# A nanobody against an HTH hxlR-type domain-containing protein

The target is an HTH hxlR-type domain-containing protein from unclassified Theionarchaea: MEDTQEKEPLKILFSKGTKEMLAFTVEKGAVRHKDLLQFGNPHLVNGRLQYLYSHGLLQHHFVKDDARREWYEPTEKGRKVLTCMLYLEEVVVRDFAGPCHVLAGDR

The starting nanobody, numbered sequentially like the target, is: EVQLVESGGGLVQTGGSLRLSCTASGSISKLVDMGWYRQVPGTQYELVAGITDRGSIYYEDSVKGRFTISRDNAKNTLYLQMNSLKPEDTGMYYCAGVNPRLVRLSWGQGTQVTVSS

Predicted structure:
Amino acid sequence: MEDTQEKEPLKILFSKGTKEMLAFTVEKGAVRHKDLLQFGNPHLVNGRLQYLYSHGLLQHHFVKDDARREWYEPTEKGRKVLTCMLYLEEVVVRDFAGPCHVLAGDR
Amino acid sequence: EVQLVESGGGLVQTGGSLRLSCTASGSISKLVDMGWYRQVPGTQYELVAGITDRGSIYYEDSVKGRFTISRDNAKNTLYLQMNSLKPEDTGMYYCAGVNPRLVRLSWGQGTQVTVSS
Repeated sequence: MEDTQEKEPLKILFSKGTKEMLAFTVEKGAVRHKDLLQFGNPHLVNGRLQYLYSHGLLQHHFVKDDARREWYEPTEKGRKVLTCMLYLEEVVVRDFAGPCHVLAGDR
Repeated sequence: EVQLVESGGGLVQTGGSLRLSCTASGSISKLVDMGWYRQVPGTQYELVAGITDRGSIYYEDSVKGRFTISRDNAKNTLYLQMNSLKPEDTGMYYCAGVNPRLVRLSWGQGTQVTVSS
């Protein structure tokens, strides 16, 4: 492996395709691997999926008796992370007061 | 590009009330997390209130108990009920929402709220 993912937990999150794949899954509610190939080659997509699934941002589903029926759904954590990423972009281009707080936050 | 249009701002006396509305082009149900922000011109933006597509709600401390955010998908509108208004609530109020199709926050152009003493 080229990197130690534990040392740079945000590297893959902000890498090409990750944000778009997460956003697409949130938009659609459920997606299959082939639907994600619009965001990169299979090697890239597989790596992004491994990251997203292993951090609980997507939930992996499959039908036991039909191994070819697999799909991914966003989790509550995944929806929150997408909101945080897009809010951070706004913080870069605008000045905000107060703490960096997501729209989905509670007190 | 999704268009958000705010309305309901205006001039009001201290202690008064206003109800802000934000209507999205297309279905507001396509936006995930939405919120209201305010800015005094030349100053920073401040998140005032937020609501998720799952119904979780956030309020900034200075407005808690006075403001109520709500979302009505049937009317394609996000609301901010503003009661017991104070001069420090004066500012331009913006509606914003997370648009997963466009992979960005969508913003309205704002509606002015002015609270006189």

All structures and binding effects described here are computed, not measured.

## CDR2, CDR3 and the target's helices

What does I57T/R101K do to the starting nanobody? The pair is predicted to be neutral and is not kept. In CDR3, K101 lies against target E27 as R101 does, preserving a positive charge beside an acid. In CDR2, T57 loses only a glancing contact with target G105.

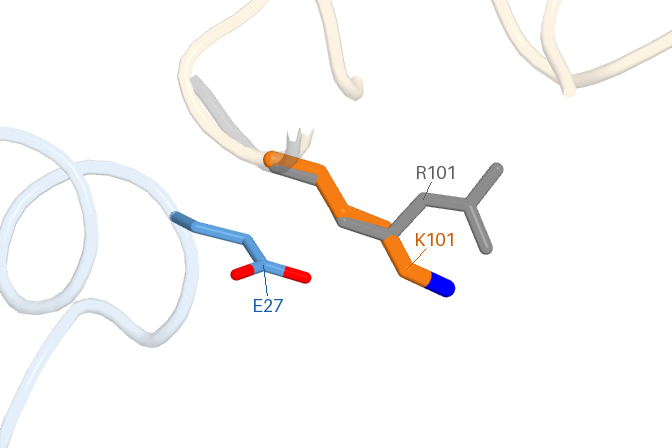
R101K beside target E27, with the old side chain gray, the new one orange and target residues blue. In every panel, a dashed line is a polar contact in that particular model; the description keeps to bonds found in a majority of the models.

How does L105I in CDR3 fare? It ranks better and becomes the working design. Both side chains rest on L86 and E90 of a target helix, while binder Y58 loses its contact with target R107. Isoleucine branches closer to the backbone and may fit the helix more snugly, although the contacts alone do not explain the gain.

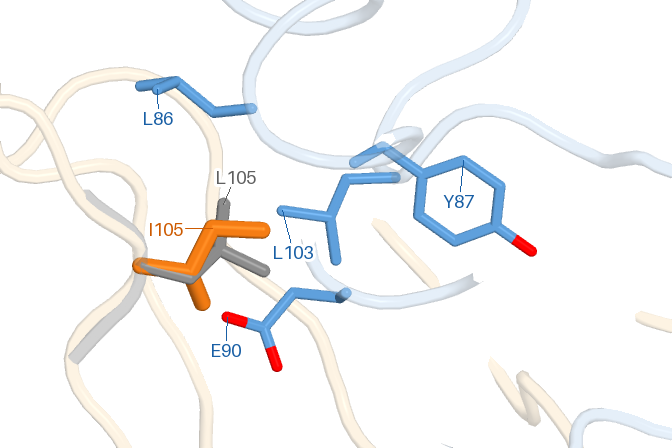
L105I with target L86, Y87, E90 and L103.

What follows from Y58L/I105Q? Predicted affinity decreases sharply, and the complex cannot be modelled reliably. Beforehand, binder Y58 only grazes target H101, whereas I105 sits against target L86 and E90. A polar amide may suit that helical surface poorly, but either substitution could be responsible.

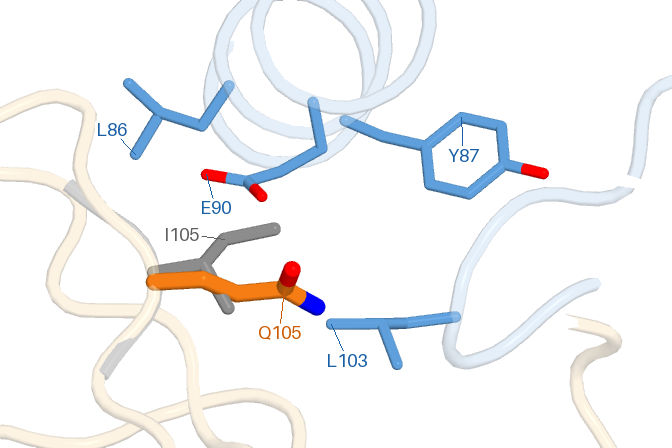
I105Q, laid onto the earlier design's pose, with target L86, Y87, E90 and L103.

Does Y59I in CDR2 change the ranking? The candidate ranks about the same and is set aside. Neither side chain makes lasting contact with the target, which probably explains why the ring is dispensable.

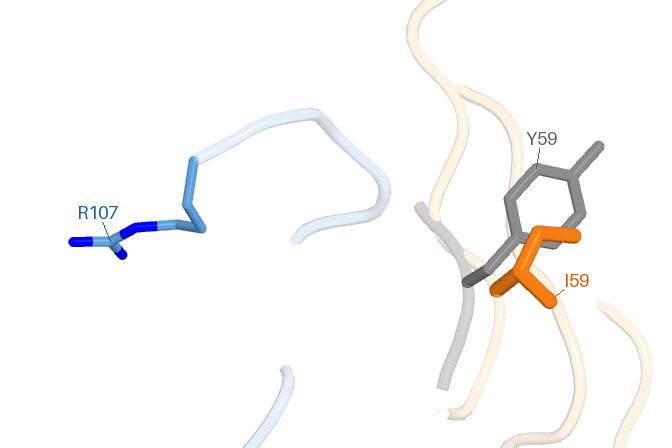
Y59I with target R107.

## Around target T83 and L103

What is the effect of I51M/V98Q? It is computed to be unfavorable. In CDR3, V98 rests on target T83, whereas Q98 hydrogen-bonds to T83 and lies against L86. In CDR2, position 51 merely shifts a faint contact from target L103 to A104. The new hydrogen bond may not repay the cost of burying a larger, polar side chain, though V98Q is not tested alone.

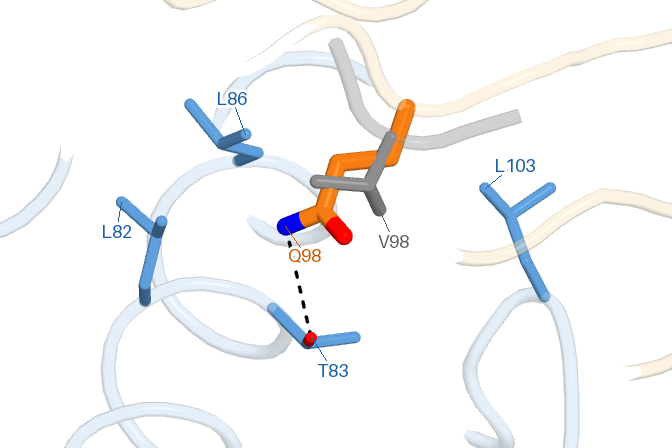
V98Q with target L82, T83, L86 and L103.

What happens with G35Y in CDR1? Predicted affinity increases, and Y35 joins I105 in the working design. Glycine scarcely reaches target L103, but the tyrosine ring packs against it. Binder T52 and Y58 also settle against L103 as Y37 leaves it, and binder P100 gains contact with target A23. The ring plausibly fills a space that glycine leaves empty.

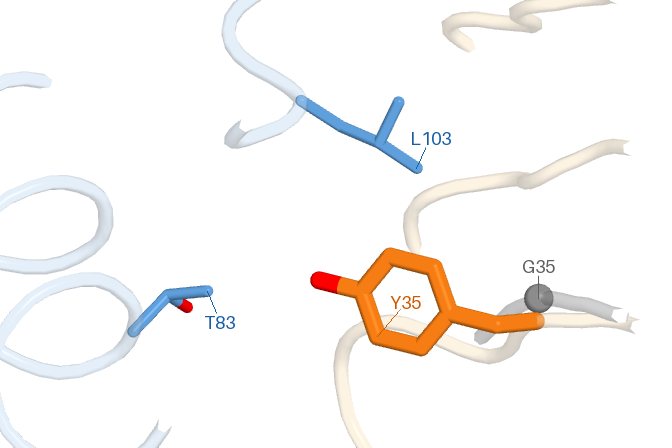
G35Y with target T83 and L103.

## The CDR2 and CDR3 surfaces

How does I57T perform alone? It is predicted to be neutral and is not adopted. Binder I57 has no persistent partner here and T57 only brushes target G105, so little seems to depend on this side chain.

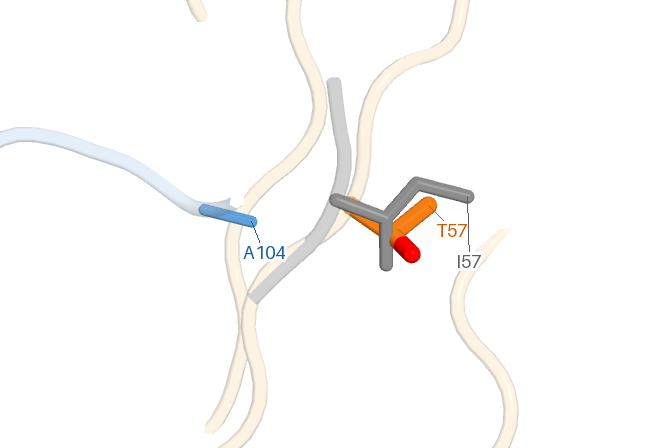
I57T with target A104.

And R104K in CDR3? The ranking holds steady, so R104 stays. Both residues are positively charged and merely skim target L86, leaving the interface much as it is.

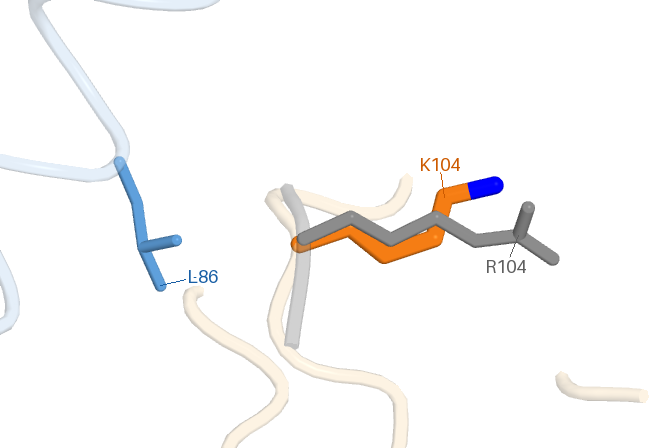
R104K with target L86.

What comes of T52R in CDR2? Predicted affinity is essentially unchanged, and T52 remains. Threonine lies against target L103, while the longer arginine reaches target K80 instead, and binder Y58 loses contact with target H101. The gains and losses may roughly cancel.

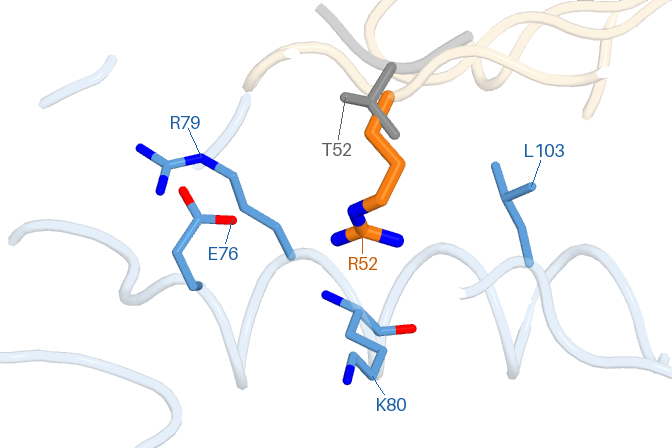
T52R with target E76, R79, K80 and L103.

Where does Y58T/I105A rank? It ranks far worse, with no dependable placement on the target. In the working design, Y58 covers target H101 and L103, and I105 meets target L86, Y87 and E90. Shrinking both side chains probably removes too much packing, but their contributions cannot be separated.

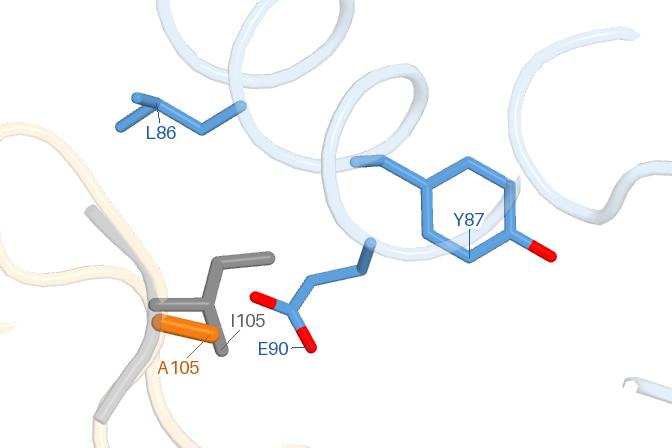
I105A with target L86, Y87 and E90.

What does P100T do in CDR3? It is predicted to be deleterious. Threonine keeps proline's contacts with target A23, V26 and E27, and binder K30 and R54 even gain contacts with target E27 and R79, respectively. The contacts therefore do not explain the loss. One possibility is that proline's rigid ring holds CDR3 in a shape suited to this helix.

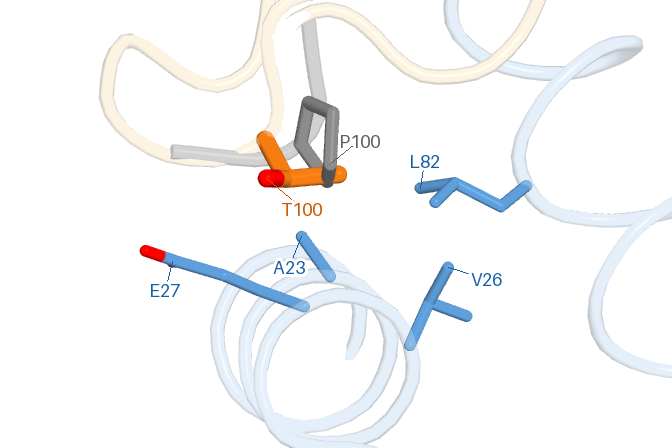
P100T with target A23, V26, E27 and L82.

## The target's C-terminal loop and the surrounding CDRs

How does V32L/Y58N compare with the working design? It is computed to be favorable, and both substitutions are carried forward. In CDR1, V32 only grazes target V26 and R79, whereas the longer L32 packs against V26. In CDR2, N58 lies on target A104, giving up tyrosine's contacts with H101 and L103. Binder D33 loses its hydrogen bond to target T83.

Better hydrophobic contact at V26 is a plausible contributor, but neither substitution is isolated. Because tyrosine at 58 is replaceable here, suspicion for the earlier large losses leans toward position 105, although leucine or threonine at 58 could behave differently from asparagine.

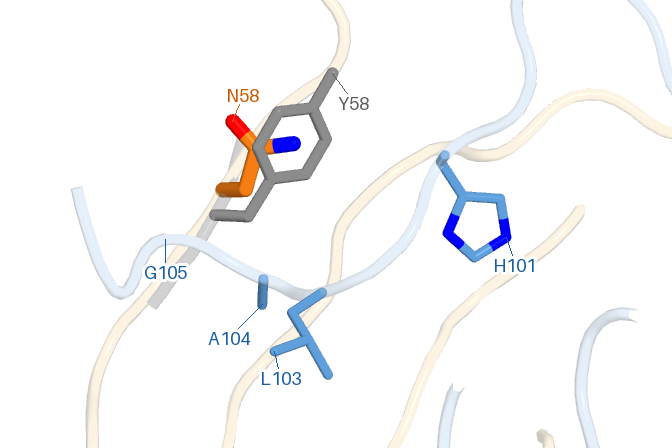
Y58N with target H101, L103, A104 and G105.

What about I57T/N99S? The candidate ranks about level and is not kept. Binder position 57 trades faint contacts with target A104 and G105 for equally faint ones with G105 and R107. S99 brushes target L86, where N99 has no regular partner. Binder D33 and Y35 gain hydrogen bonds to the target backbone at A104 and V102, respectively, perhaps only replacing bonds to water.

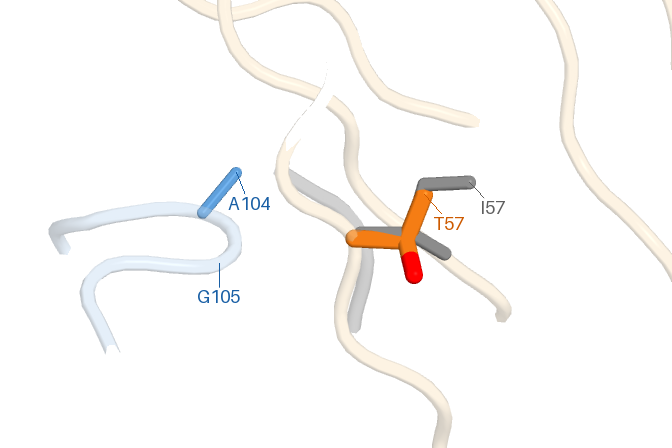
I57T with target A104 and G105.

How does the nanobody respond to T52D/L102E? The added acids are predicted to be neutral, and neither is retained. T52 skims target A104 and D106, and D52 skims only A104, against which binder D33 now packs. Binder position 102 has no stable contact in either form. Both sites seem too peripheral for the charges to matter.

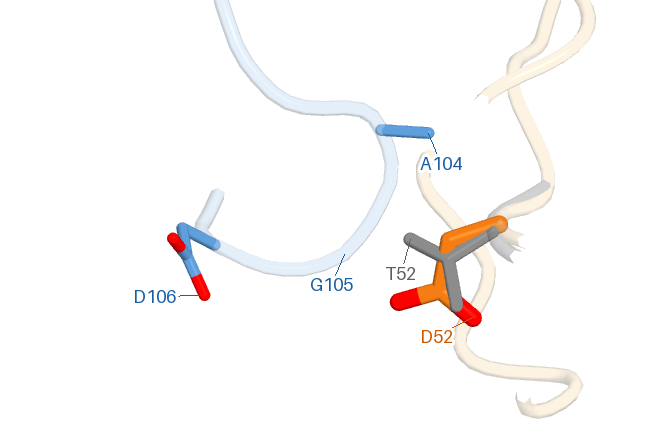
T52D with target A104, G105 and D106.

What does L102E do by itself? Predicted affinity hardly moves, and L102 stays. This CDR3 side chain again has no steady partner and probably faces solvent. Framework L47 loses contact with target H101 at no evident cost.

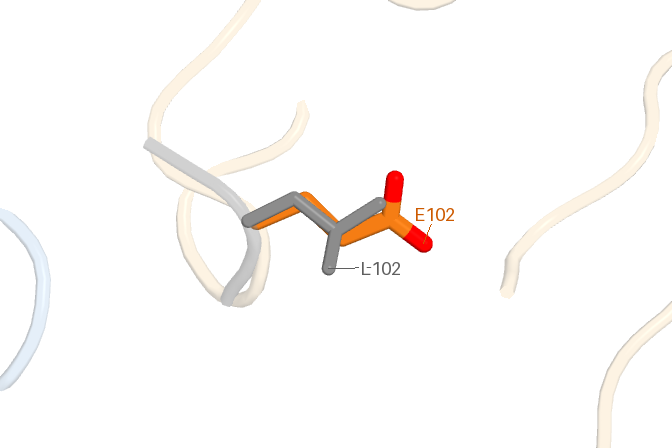
L102E, with no target residue close enough to be drawn.

## CDR1

Does K30Y alter predicted affinity? Not appreciably, so K30 is retained. Lysine makes only a marginal contact with target E27, and tyrosine finds no lasting partner, suggesting that this charge contributes little.

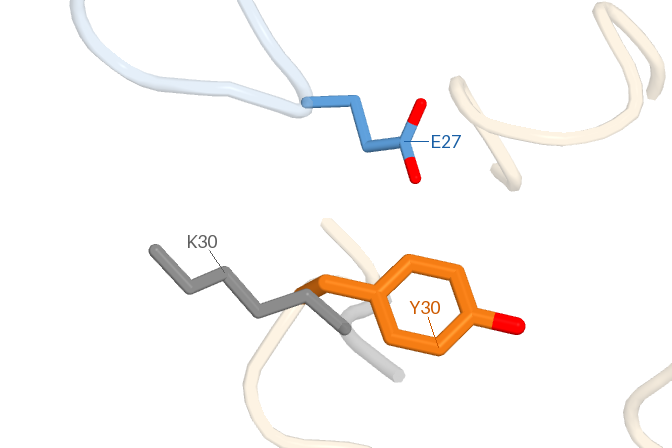
K30Y with target E27.

What results from D33E? It ranks about the same, leaving the working design unchanged. Binder D33 rests on target L103. The longer E33 keeps that contact, reaches target T83 and hydrogen-bonds to the backbone of A104. The cost of ordering and partly burying a flexible acid may offset these additions.

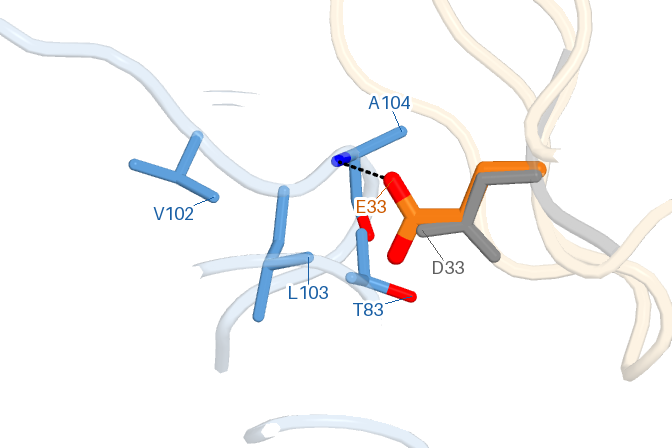
D33E with target T83, V102, L103 and A104.

## The whole interface

The best design carries V32L/G35Y/Y58N/L105I, ranks far better than the start and has a confidently predicted interface: EVQLVESGGGLVQTGGSLRLSCTASGSISKLLDMYWYRQVPGTQYELVAGITDRGSINYEDSVKGRFTISRDNAKNTLYLQMNSLKPEDTGMYYCAGVNPRLVRISWGQGTQVTVSS

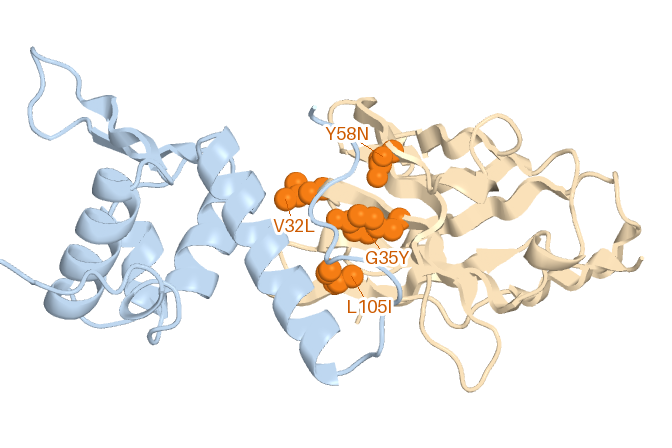
The final complex, with the target pale blue, the binder pale orange and side chains that differ from the start as orange spheres.

Against this target's helices, the predictions favor well-fitted hydrophobic side chains: binder I105 on target L86, Y87 and E90, and binder P100 on target A23, V26 and E27. Binder V98 on target T83 and L32 on target V26 follow the same pattern, though their evidence comes from paired substitutions. Against the C-terminal loop, the predictions favor tyrosine over glycine at binder position 35, which ends up on target H101, and accept asparagine at 58 beside target A104.

The framework also carries much of the modelled interface. Binder Y37, Q44, Y45 and W107 gather around target F96, Y45 pairs with the target backbone at D95 and A97, and W107 hydrogen-bonds to target E90. In the CDRs, R54 and R101 form salt bridges with target E76 and E27. Of these binder positions only 101 is varied, so the importance of the others is inferred from structure alone.

The predictions argue against replacing P100 with threonine and, less directly, against a polar or very small residue at 105 or glutamine at 98. The substitutions tried at binder positions 30, 33, 52, 57, 59, 99, 101, 102 and 104 make little difference, even when hydrogen bonds are added. Overall, the predictions favor close nonpolar packing over extra polar contacts.